# Mutating a minibinder against a bacterial MmcQ-like protein

The target was a bacterial MmcQ-like protein: MLQQEIEDYLDLFPEAESGYPFGPEARVYKVLGKMFALLAIHRGELSMTVKGTPADNELLVSQFKGIIPGYHMNKQHWVTVSLESDVNDGMIRDLAAQSYKLVVSTLPKAQQKRLQLLGA

The starting design was a 72-residue minibinder: SIEDYSASDLMKMDEAEVGWFVNMLLDQAESRRERRRIIRVFRKWARELAAQGSPKAAALVKVILRVIKKWQ

Structure prediction before any mutation:
């Protein structure tokens, strides 16, 4: 998956905002102040770090060469997905959407309801 | 570099973001001496955050201390 393609997709999530809090090496995507995705080069490959359940993450890491426990993150709740390996574009998009949904579920209920009205 | 940041900058981040930041700076350290220096700075910031007494500051302290422990 190309960098512009994943950036365009991440920008479509309701209330998604991004920036470079650590300089140009990592682009952080947040919803209402909470990170749901991070784009960076890891070992020469464009990679996306996203939140998942510990059970799903364990399976993903076991099934895909291009998925590792979250680089620089909590290893149970985050995975790092290479966009240049064995994970197809549809799955990359699904993992980003699942991360957004999980992160939204941790927000106060009023904020969750607001995001639902905006299409989350 | 760590000199471009402060404890107040961490208060603008969420817990996941702070975890990534601490790991990134420690992994990018050029030497064992530089890594120890970065750990000392994060411990100083953790003490400053703990003194604030807010729930967010307390959560960030826990993240910082948990991450730096893995590097020792």
């Amino acid at each position: 998956m190309l960098q512009q393609e994943i950036e365009d997709y991440l920008d479509l999530f309701p209330e998604a905002e991004s920036g470079y809090p650590f300089g140009p090496e990592a682009r952080v995507y947040k919803v209402l102040g909470k990170m749901f995705a991070l784009l960076a080069i890891h070992r020469g490959e464009l990679s996306m770090t996203v939140k998942g359940t510990p059970a799903d993450n364990e399976l993903l890491v076991s099934q895909f060469k291009g998925i590792i426990p979250g680089y620089h993150m909590n290893k149970q709740h985050w995975v790092t997905v290479s966009l240049e390996s064995d994970v197809n574009d549809g799955m990359i998009r699904d993992l980003a959407a699942q991360s957004y949904k999980l992160v939204v579920s941790t927000l106060p209920k009023a904020q969750q309801k607001r995001l639902q009205l905006l299409g989350a | 570099s760590i000199e471009d940041y402060s404890a107040s900058d961490l208060m603008k981040m969420d817990e996941a973001e702070v975890g990534w930041f601490v790991n990134m700076l420690l992994d990018q350290a050029e030497s064992r001496r530089e890594r120890r220096r970065i750990i000392r700075v994060f411990r100083k910031w953790a003490r400053e955050l703990a003194a604030q007494g807010s729930p967010k500051a307390a959560a960030l302290v826990k993240v910082i201390l948990r991450v730096i422990k893995k590097w020792q």

Every effect reported here rests on a model's assessment of a predicted interface, so structures and outcomes alike were computed, not measured.

## Round 1: G to N at position 19, D to H at position 27

These two mutations in the binder's second helix were predicted to strengthen binding, and the variant became the working design. G19 had only grazed the target's H72, whereas N19 hydrogen-bonded to its backbone. H27, like the aspartate before it, hydrogen-bonded to target Y71 and rested against H72.

Elsewhere, binder Y5 lost its hydrogen bond to the backbone of target P21, and binder M24 lost contact with H72. The new bond from N19 may explain the gain, but neither mutation was tested alone.

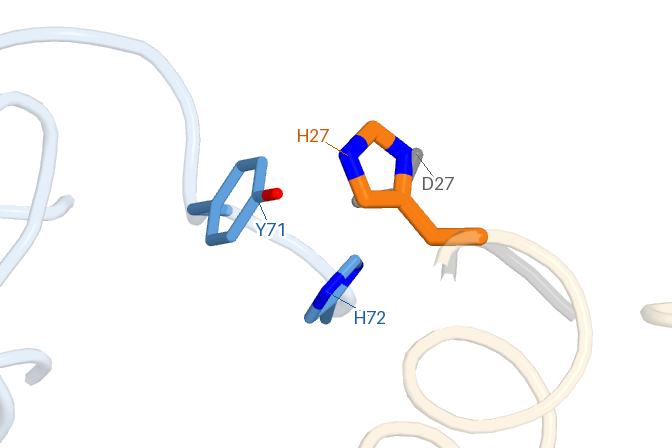
D to H at position 27, with the old side chain in gray, the new one in orange, and target Y71 and H72 in blue. Here and below, any dashes link polar atoms that lie close in one sampled model; the text counts only contacts that most of the models share.

## Round 2: E to S at position 17

Predicted affinity fell sharply with serine at this second-helix position. E17 had lain against target F22, V28, K30 and M35, forming a salt bridge with K30. The model could not place the variant reliably, but serine was probably too short to cover this largely hydrophobic patch. The working design kept E17.

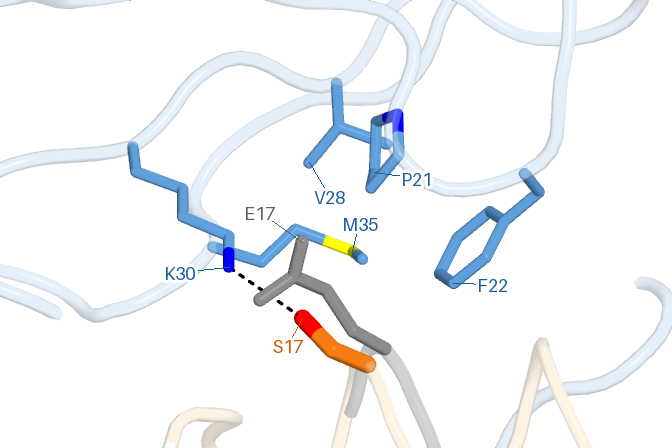
E to S at position 17, near target P21, F22, V28, K30 and M35.

## Round 3: E to D at position 17, M to S at position 24

Shortening both side chains made the design far less likely to bind, by the model, and the pair was dropped. No dependable complex emerged. Aspartate preserved the charge of E17 with less reach toward target K30, while serine removed the methionine that had touched target F22. Either loss could have mattered.

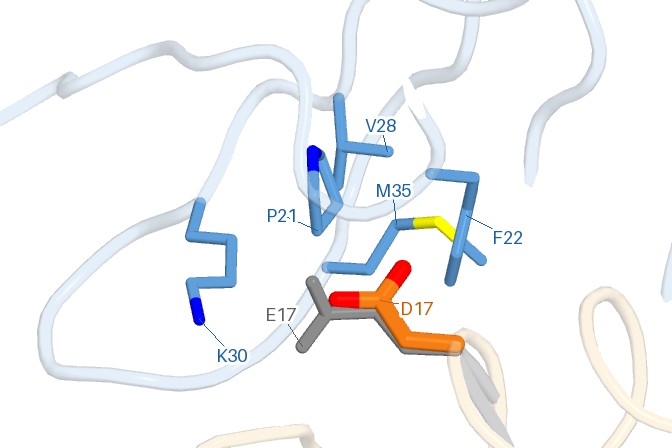
E to D at position 17, overlaid on the earlier pose beside target F22, V28, K30 and M35.

## Round 4: A to W at position 16, E to D at position 17, F to Y at position 21

This trio was predicted to weaken binding greatly and was discarded. Binder A16 had sat against target M35 and W78, where tryptophan may have been too bulky, and binder F21 had met target F22. With position 17 also shortened and the variant's placement uncertain, no single cause could be identified.

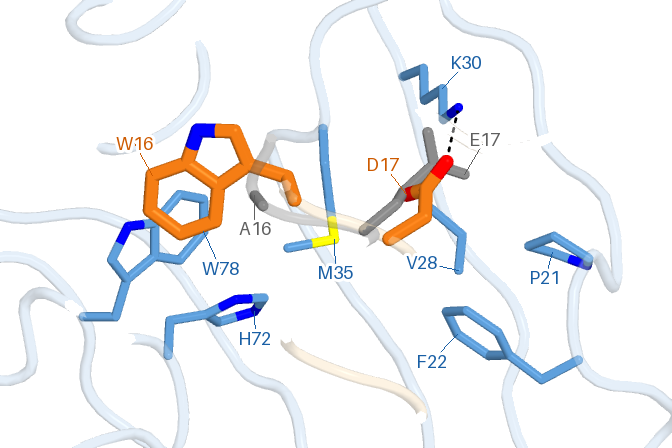
E to D at position 17 and A to W at position 16, with target residues including F22, K30, M35 and W78.

## Round 5: E to W at position 17, F to V at position 21

A steep fall in predicted affinity followed, and neither mutation was kept. The model found no convincing way to dock the variant. A rigid indole ring may have fitted poorly where the flexible E17 had lain, and valine offered target F22 less surface than binder F21 had.

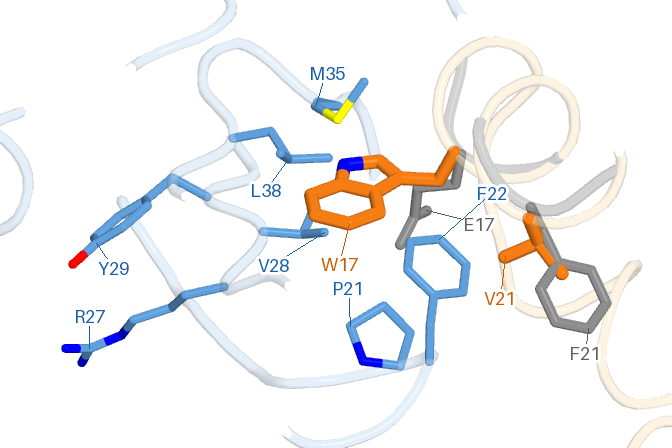
E to W at position 17 and F to V at position 21, overlaid on the earlier pose near target F22, V28, M35 and L38.

## Round 6: H to I at position 27

By the model, isoleucine here made binding much less likely, so H27 stayed. The histidine had hydrogen-bonded to target Y71 and leaned on H72. Isoleucine's side chain cannot form that bond, a plausible cause of the drop, although there was no trustworthy structure to confirm it.

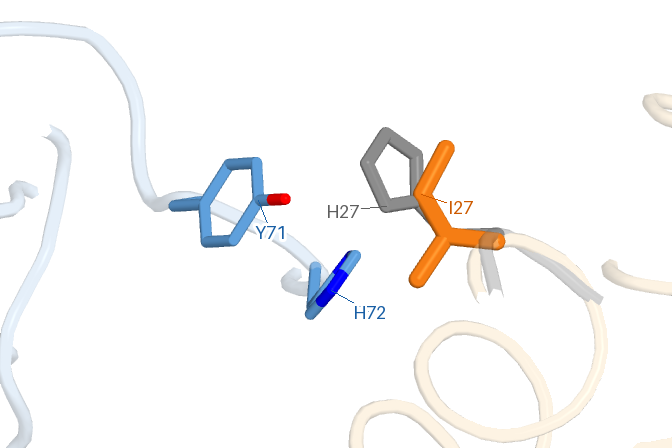
H to I at position 27, superimposed on the earlier pose beside target Y71 and H72.

## Round 7: Y to I at position 5, E to S at position 17, M to E at position 24

Predicted affinity dropped heavily, and the working design stood. Binder Y5, in a loop, had only brushed target P21, F22 and G23, while binder M24 had given F22 a nonpolar neighbor. The new contacts could not be established, but serine at position 17 had already caused a large loss by itself.

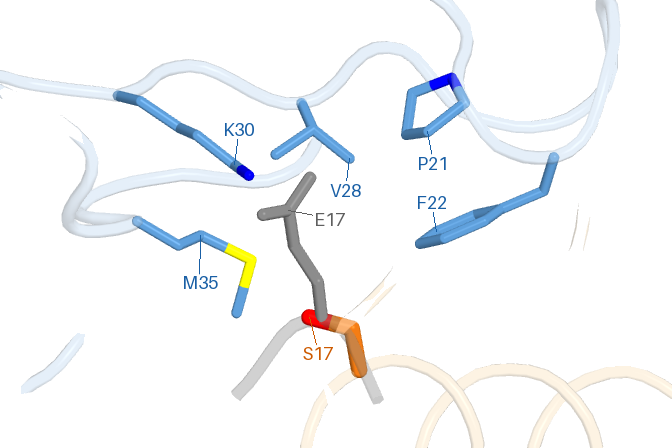
E to S at position 17, shown with target P21, F22, V28, K30 and M35.

## Round 8: M to W at position 13

Predicted affinity rose with this loop mutation, which joined the working design. M13 had touched target F22, and W13 reached both F22 and P21. Aromatic rings pack well against proline and phenylalanine, so the broad indole probably covered this target loop better. The gain came even though binder E17 lost contact with target M35.

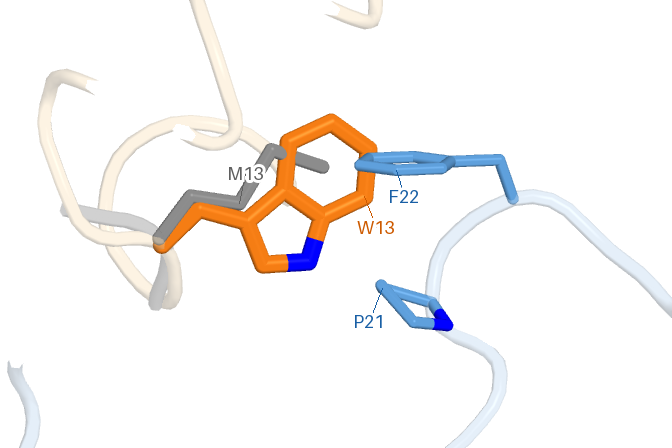
M to W at position 13, beside target P21 and F22.

## Round 9: E to L at position 17, F to I at position 21, H to E at position 27

The model rated this combination far less likely to bind, and it was set aside. It replaced the binder's salt bridge to target K30, an aromatic contact with F22 and a histidine resting on H72. Branched side chains may have suited positions 17 and 21 poorly, but without a credible complex the cause remained open.

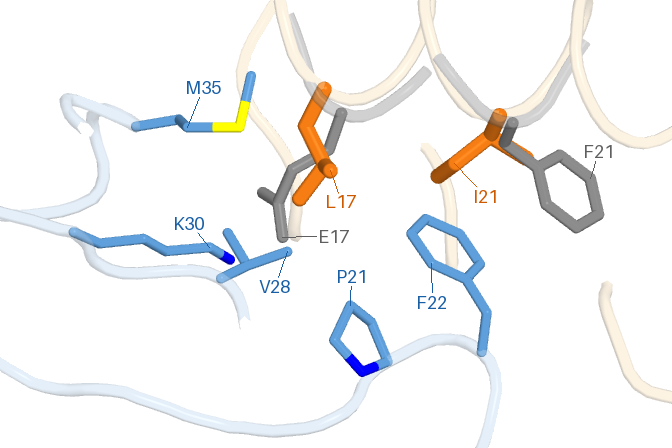
E to L at position 17 and F to I at position 21, near target F22, V28, K30 and M35.

## Round 10: N to F at position 23

Phenylalanine at this second-helix site was predicted to weaken binding severely and was not adopted. N23 had nestled against target H72 and hydrogen-bonded to its backbone. The variant had no reliable bound arrangement, perhaps because a large ring with no hydrogen-bonding group had replaced a compact polar one.

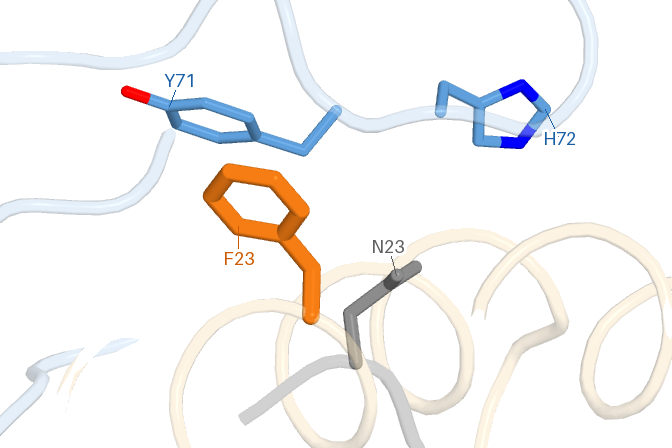
N to F at position 23, next to target Y71 and H72.

## Round 11: W to Y at position 20

Tyrosine made the design more likely to bind, by the model, and was carried forward. From the second helix, W20 had contacted target F22, A26, L38, A40, Y71, H72 and M73. Y20 gave up A40 and Y71 but kept the rest, and its backbone hydrogen-bonded to that of H72. The smaller ring may have let the helix settle more snugly against the target.

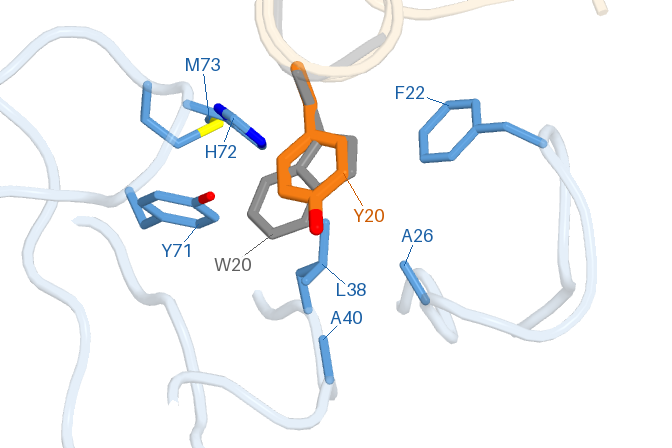
W to Y at position 20, among target F22, A26, L38, A40, Y71, H72 and M73.

## Round 12: I to V at position 64

Predicted affinity was essentially unchanged, and the working design retained I64. Neither residue at this fourth-helix position made lasting contact with the target, which probably explains why trimming a carbon mattered so little.

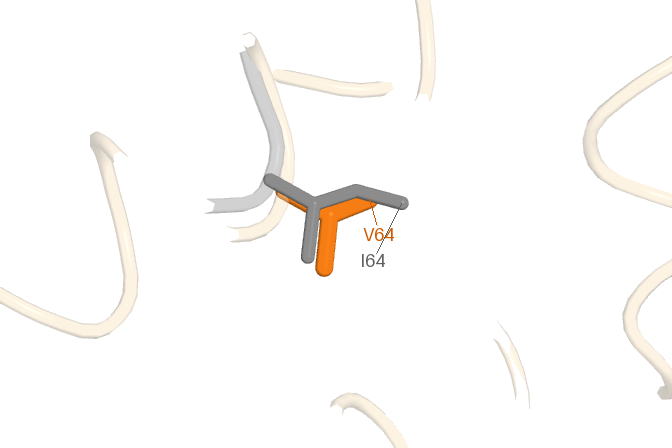
I to V at position 64, with no target residue near enough to draw.

## Round 13: F to L at position 21

Leucine lowered predicted affinity, so F21 remained. Both side chains touched target F22, but leucine could not offer ring-to-ring packing. Binder Y20 also lost contact with target A26, suggesting that the mutation disturbed its neighbor's fit.

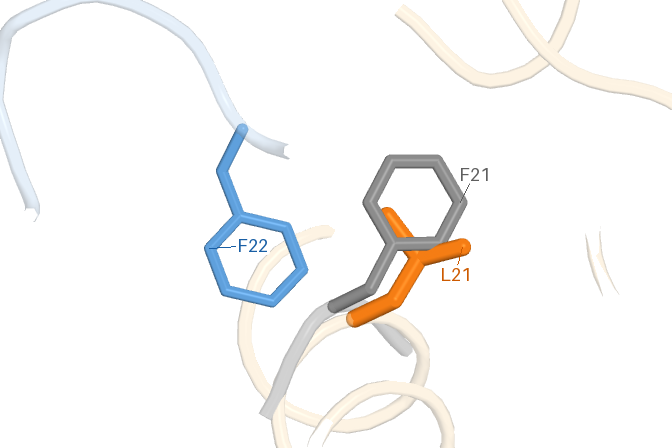
F to L at position 21, beside target F22.

## Round 14: Y to Q at position 5, N to Y at position 19

Together, these mutations were predicted to weaken binding and were left behind. Q5 lost the light touch that Y5 had on the target loop from P21 to G23. Y19 lay across target H72, M73 and N74 but lacked the hydrogen bond from N19 to the H72 backbone.

Binder M24 gained contact with H72, while binder A16 and Y20 parted from target W78 and A26, respectively. The added packing apparently did not offset the losses.

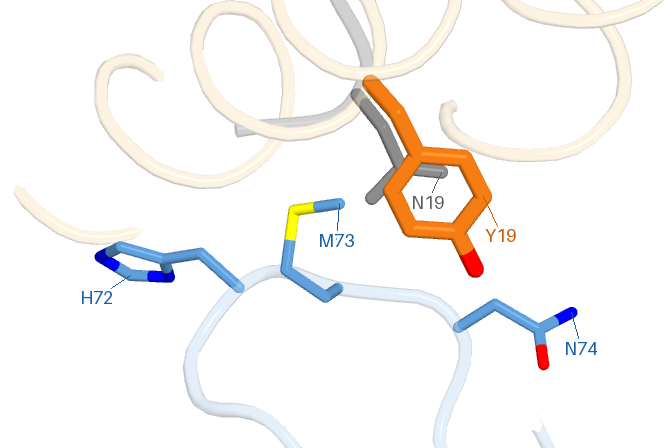
N to Y at position 19, alongside target H72, M73 and N74.

## Round 15: E to M at position 17, N to D at position 23, L to M at position 25

Predicted affinity rose, and all three mutations entered the working design. M17 gave up the salt bridge but still lay against target F22, V28 and K30, and it also reached P21 and M35. D23 stayed against target H72, now hydrogen-bonding to its side chain instead of its backbone. Position 25 had no persistent target contact before or after.

Binder Y5 also regained its bond to the P21 backbone, and binder M24 its contact with H72. No mutation was isolated, but the position 17 variants together suggest that a long, flexible, unbranched side chain mattered more there than negative charge.

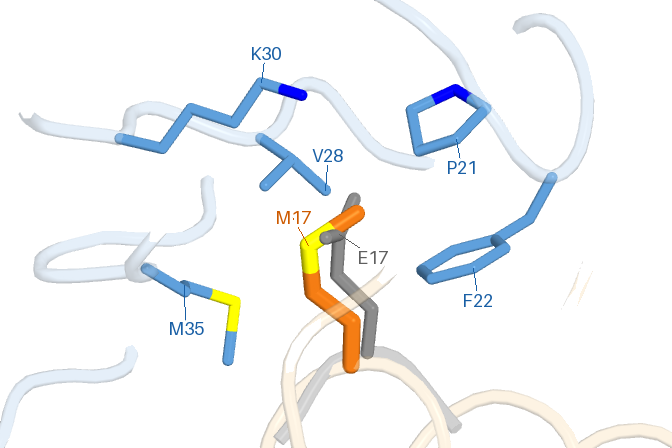
E to M at position 17, among target P21, F22, V28, K30 and M35.

## Round 16: W to M at position 13, Y to L at position 20, V to A at position 22

Binding was predicted to weaken substantially, and none of these mutations was retained. M13 no longer reached target P21, while L20 lost target A26 and the backbone bond with H72. Binder position 22 made no consistent target contact either way.

In addition, binder M24 left target F22, and binder K70 came near the similarly charged target K75. Removing two previously favored aromatic rings probably contributed to the loss.

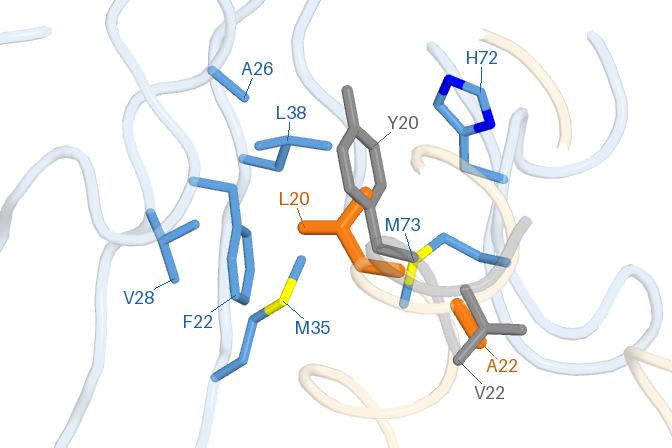
Y to L at position 20 and V to A at position 22, with target residues including F22, A26, L38, H72 and M73.

## Round 17: D to N at position 14

This loop mutation sent predicted affinity far down, so D14 was kept. The aspartate had rested against target K34 and hydrogen-bonded to the backbone of M35. With asparagine, the binder docked differently, and N14 made a backbone hydrogen bond to target Q63 instead. Since the two side chains are similar in size, the carboxylate likely helped anchor the original orientation.

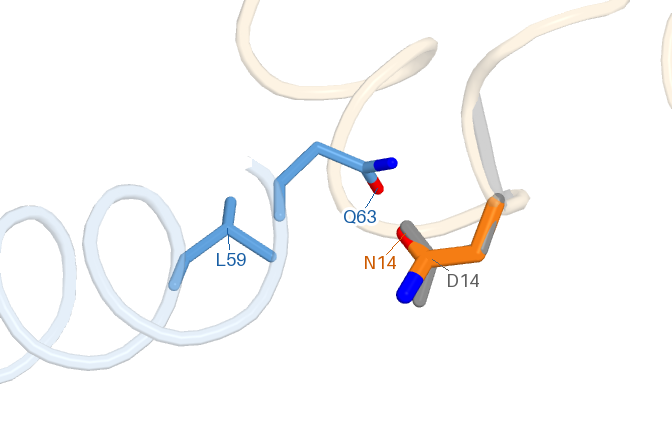
D to N at position 14, with the old binder overlaid on the new pose near target L59 and Q63.

## Round 18: N to H at position 19, Q to E at position 72

The model found this variant about as likely to bind as the working design, which stayed as it was. H19 traded the hydrogen bond to the backbone of target H72 for packing against M73 and N74, possibly an even exchange. The binder's last residue, at position 72, did not steadily engage the target in either form.

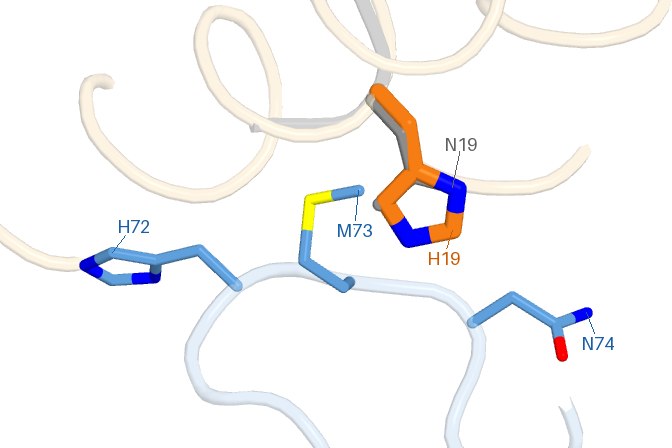
N to H at position 19, near target H72, M73 and N74.

## Round 19: M to Q at position 24, H to V at position 27

Predicted affinity fell with this pair, and it was not taken up. Both new residues still touched target H72, but Q24 lost methionine's contact with target F22, and V27 lost the hydrogen bond to Y71. This was consistent with round 6 in suggesting a polar preference at position 27, though either mutation could have been responsible.

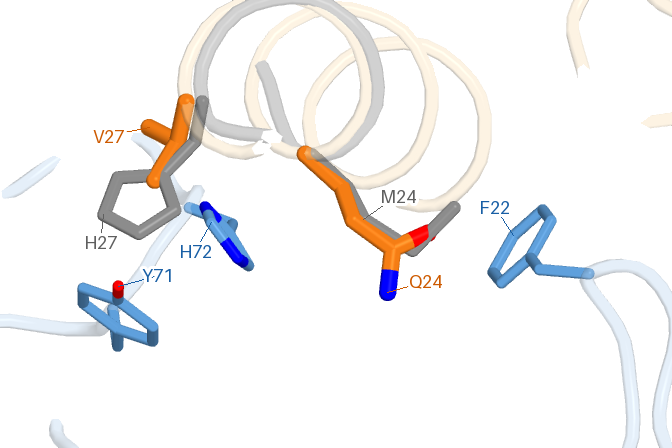
M to Q at position 24 and H to V at position 27, beside target F22, Y71 and H72.

## The final design and what the predictions favored

The best design overall came from round 15: SIEDYSASDLMKWDEAMVNYFVDMMLHQAESRRERRRIIRVFRKWARELAAQGSPKAAALVKVILRVIKKWQ

It carried W13, M17, N19, Y20, D23, M25 and H27. Its interface was modelled with confidence, and its predicted affinity was far above that of the starting design.

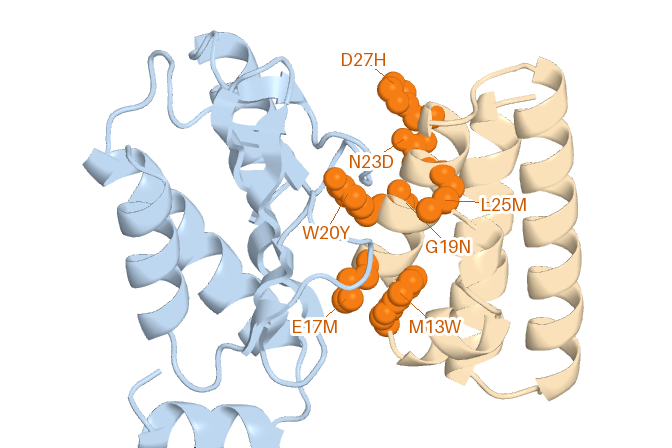
The final complex, with the target in pale blue, the binder in pale orange and side chains that differ from the start as orange spheres.

The predictions favored a binder whose second helix and preceding loop covered the hydrophobic surface around target F22. On the binder, that meant tryptophan at position 13, tyrosine at 20 and phenylalanine at 21, supported by methionine at 24 and a small alanine at 16 against target W78. Position 17 appeared to need length and flexibility, as in glutamate or methionine. Every variant with a short, branched or bulky residue there fared much worse, although only serine was tested alone.

Around target Y71 and H72, the model preferred hydrogen-bonding side chains on the binder: asparagine or histidine at 19, aspartate or asparagine at 23, and histidine or aspartate at 27. Binder D14 supplied another polar anchor at target K34 and M35. The predictions argued against neutralizing that aspartate, putting hydrophobic residues at 23 or 27, or replacing the aromatic rings around target F22 with aliphatic side chains.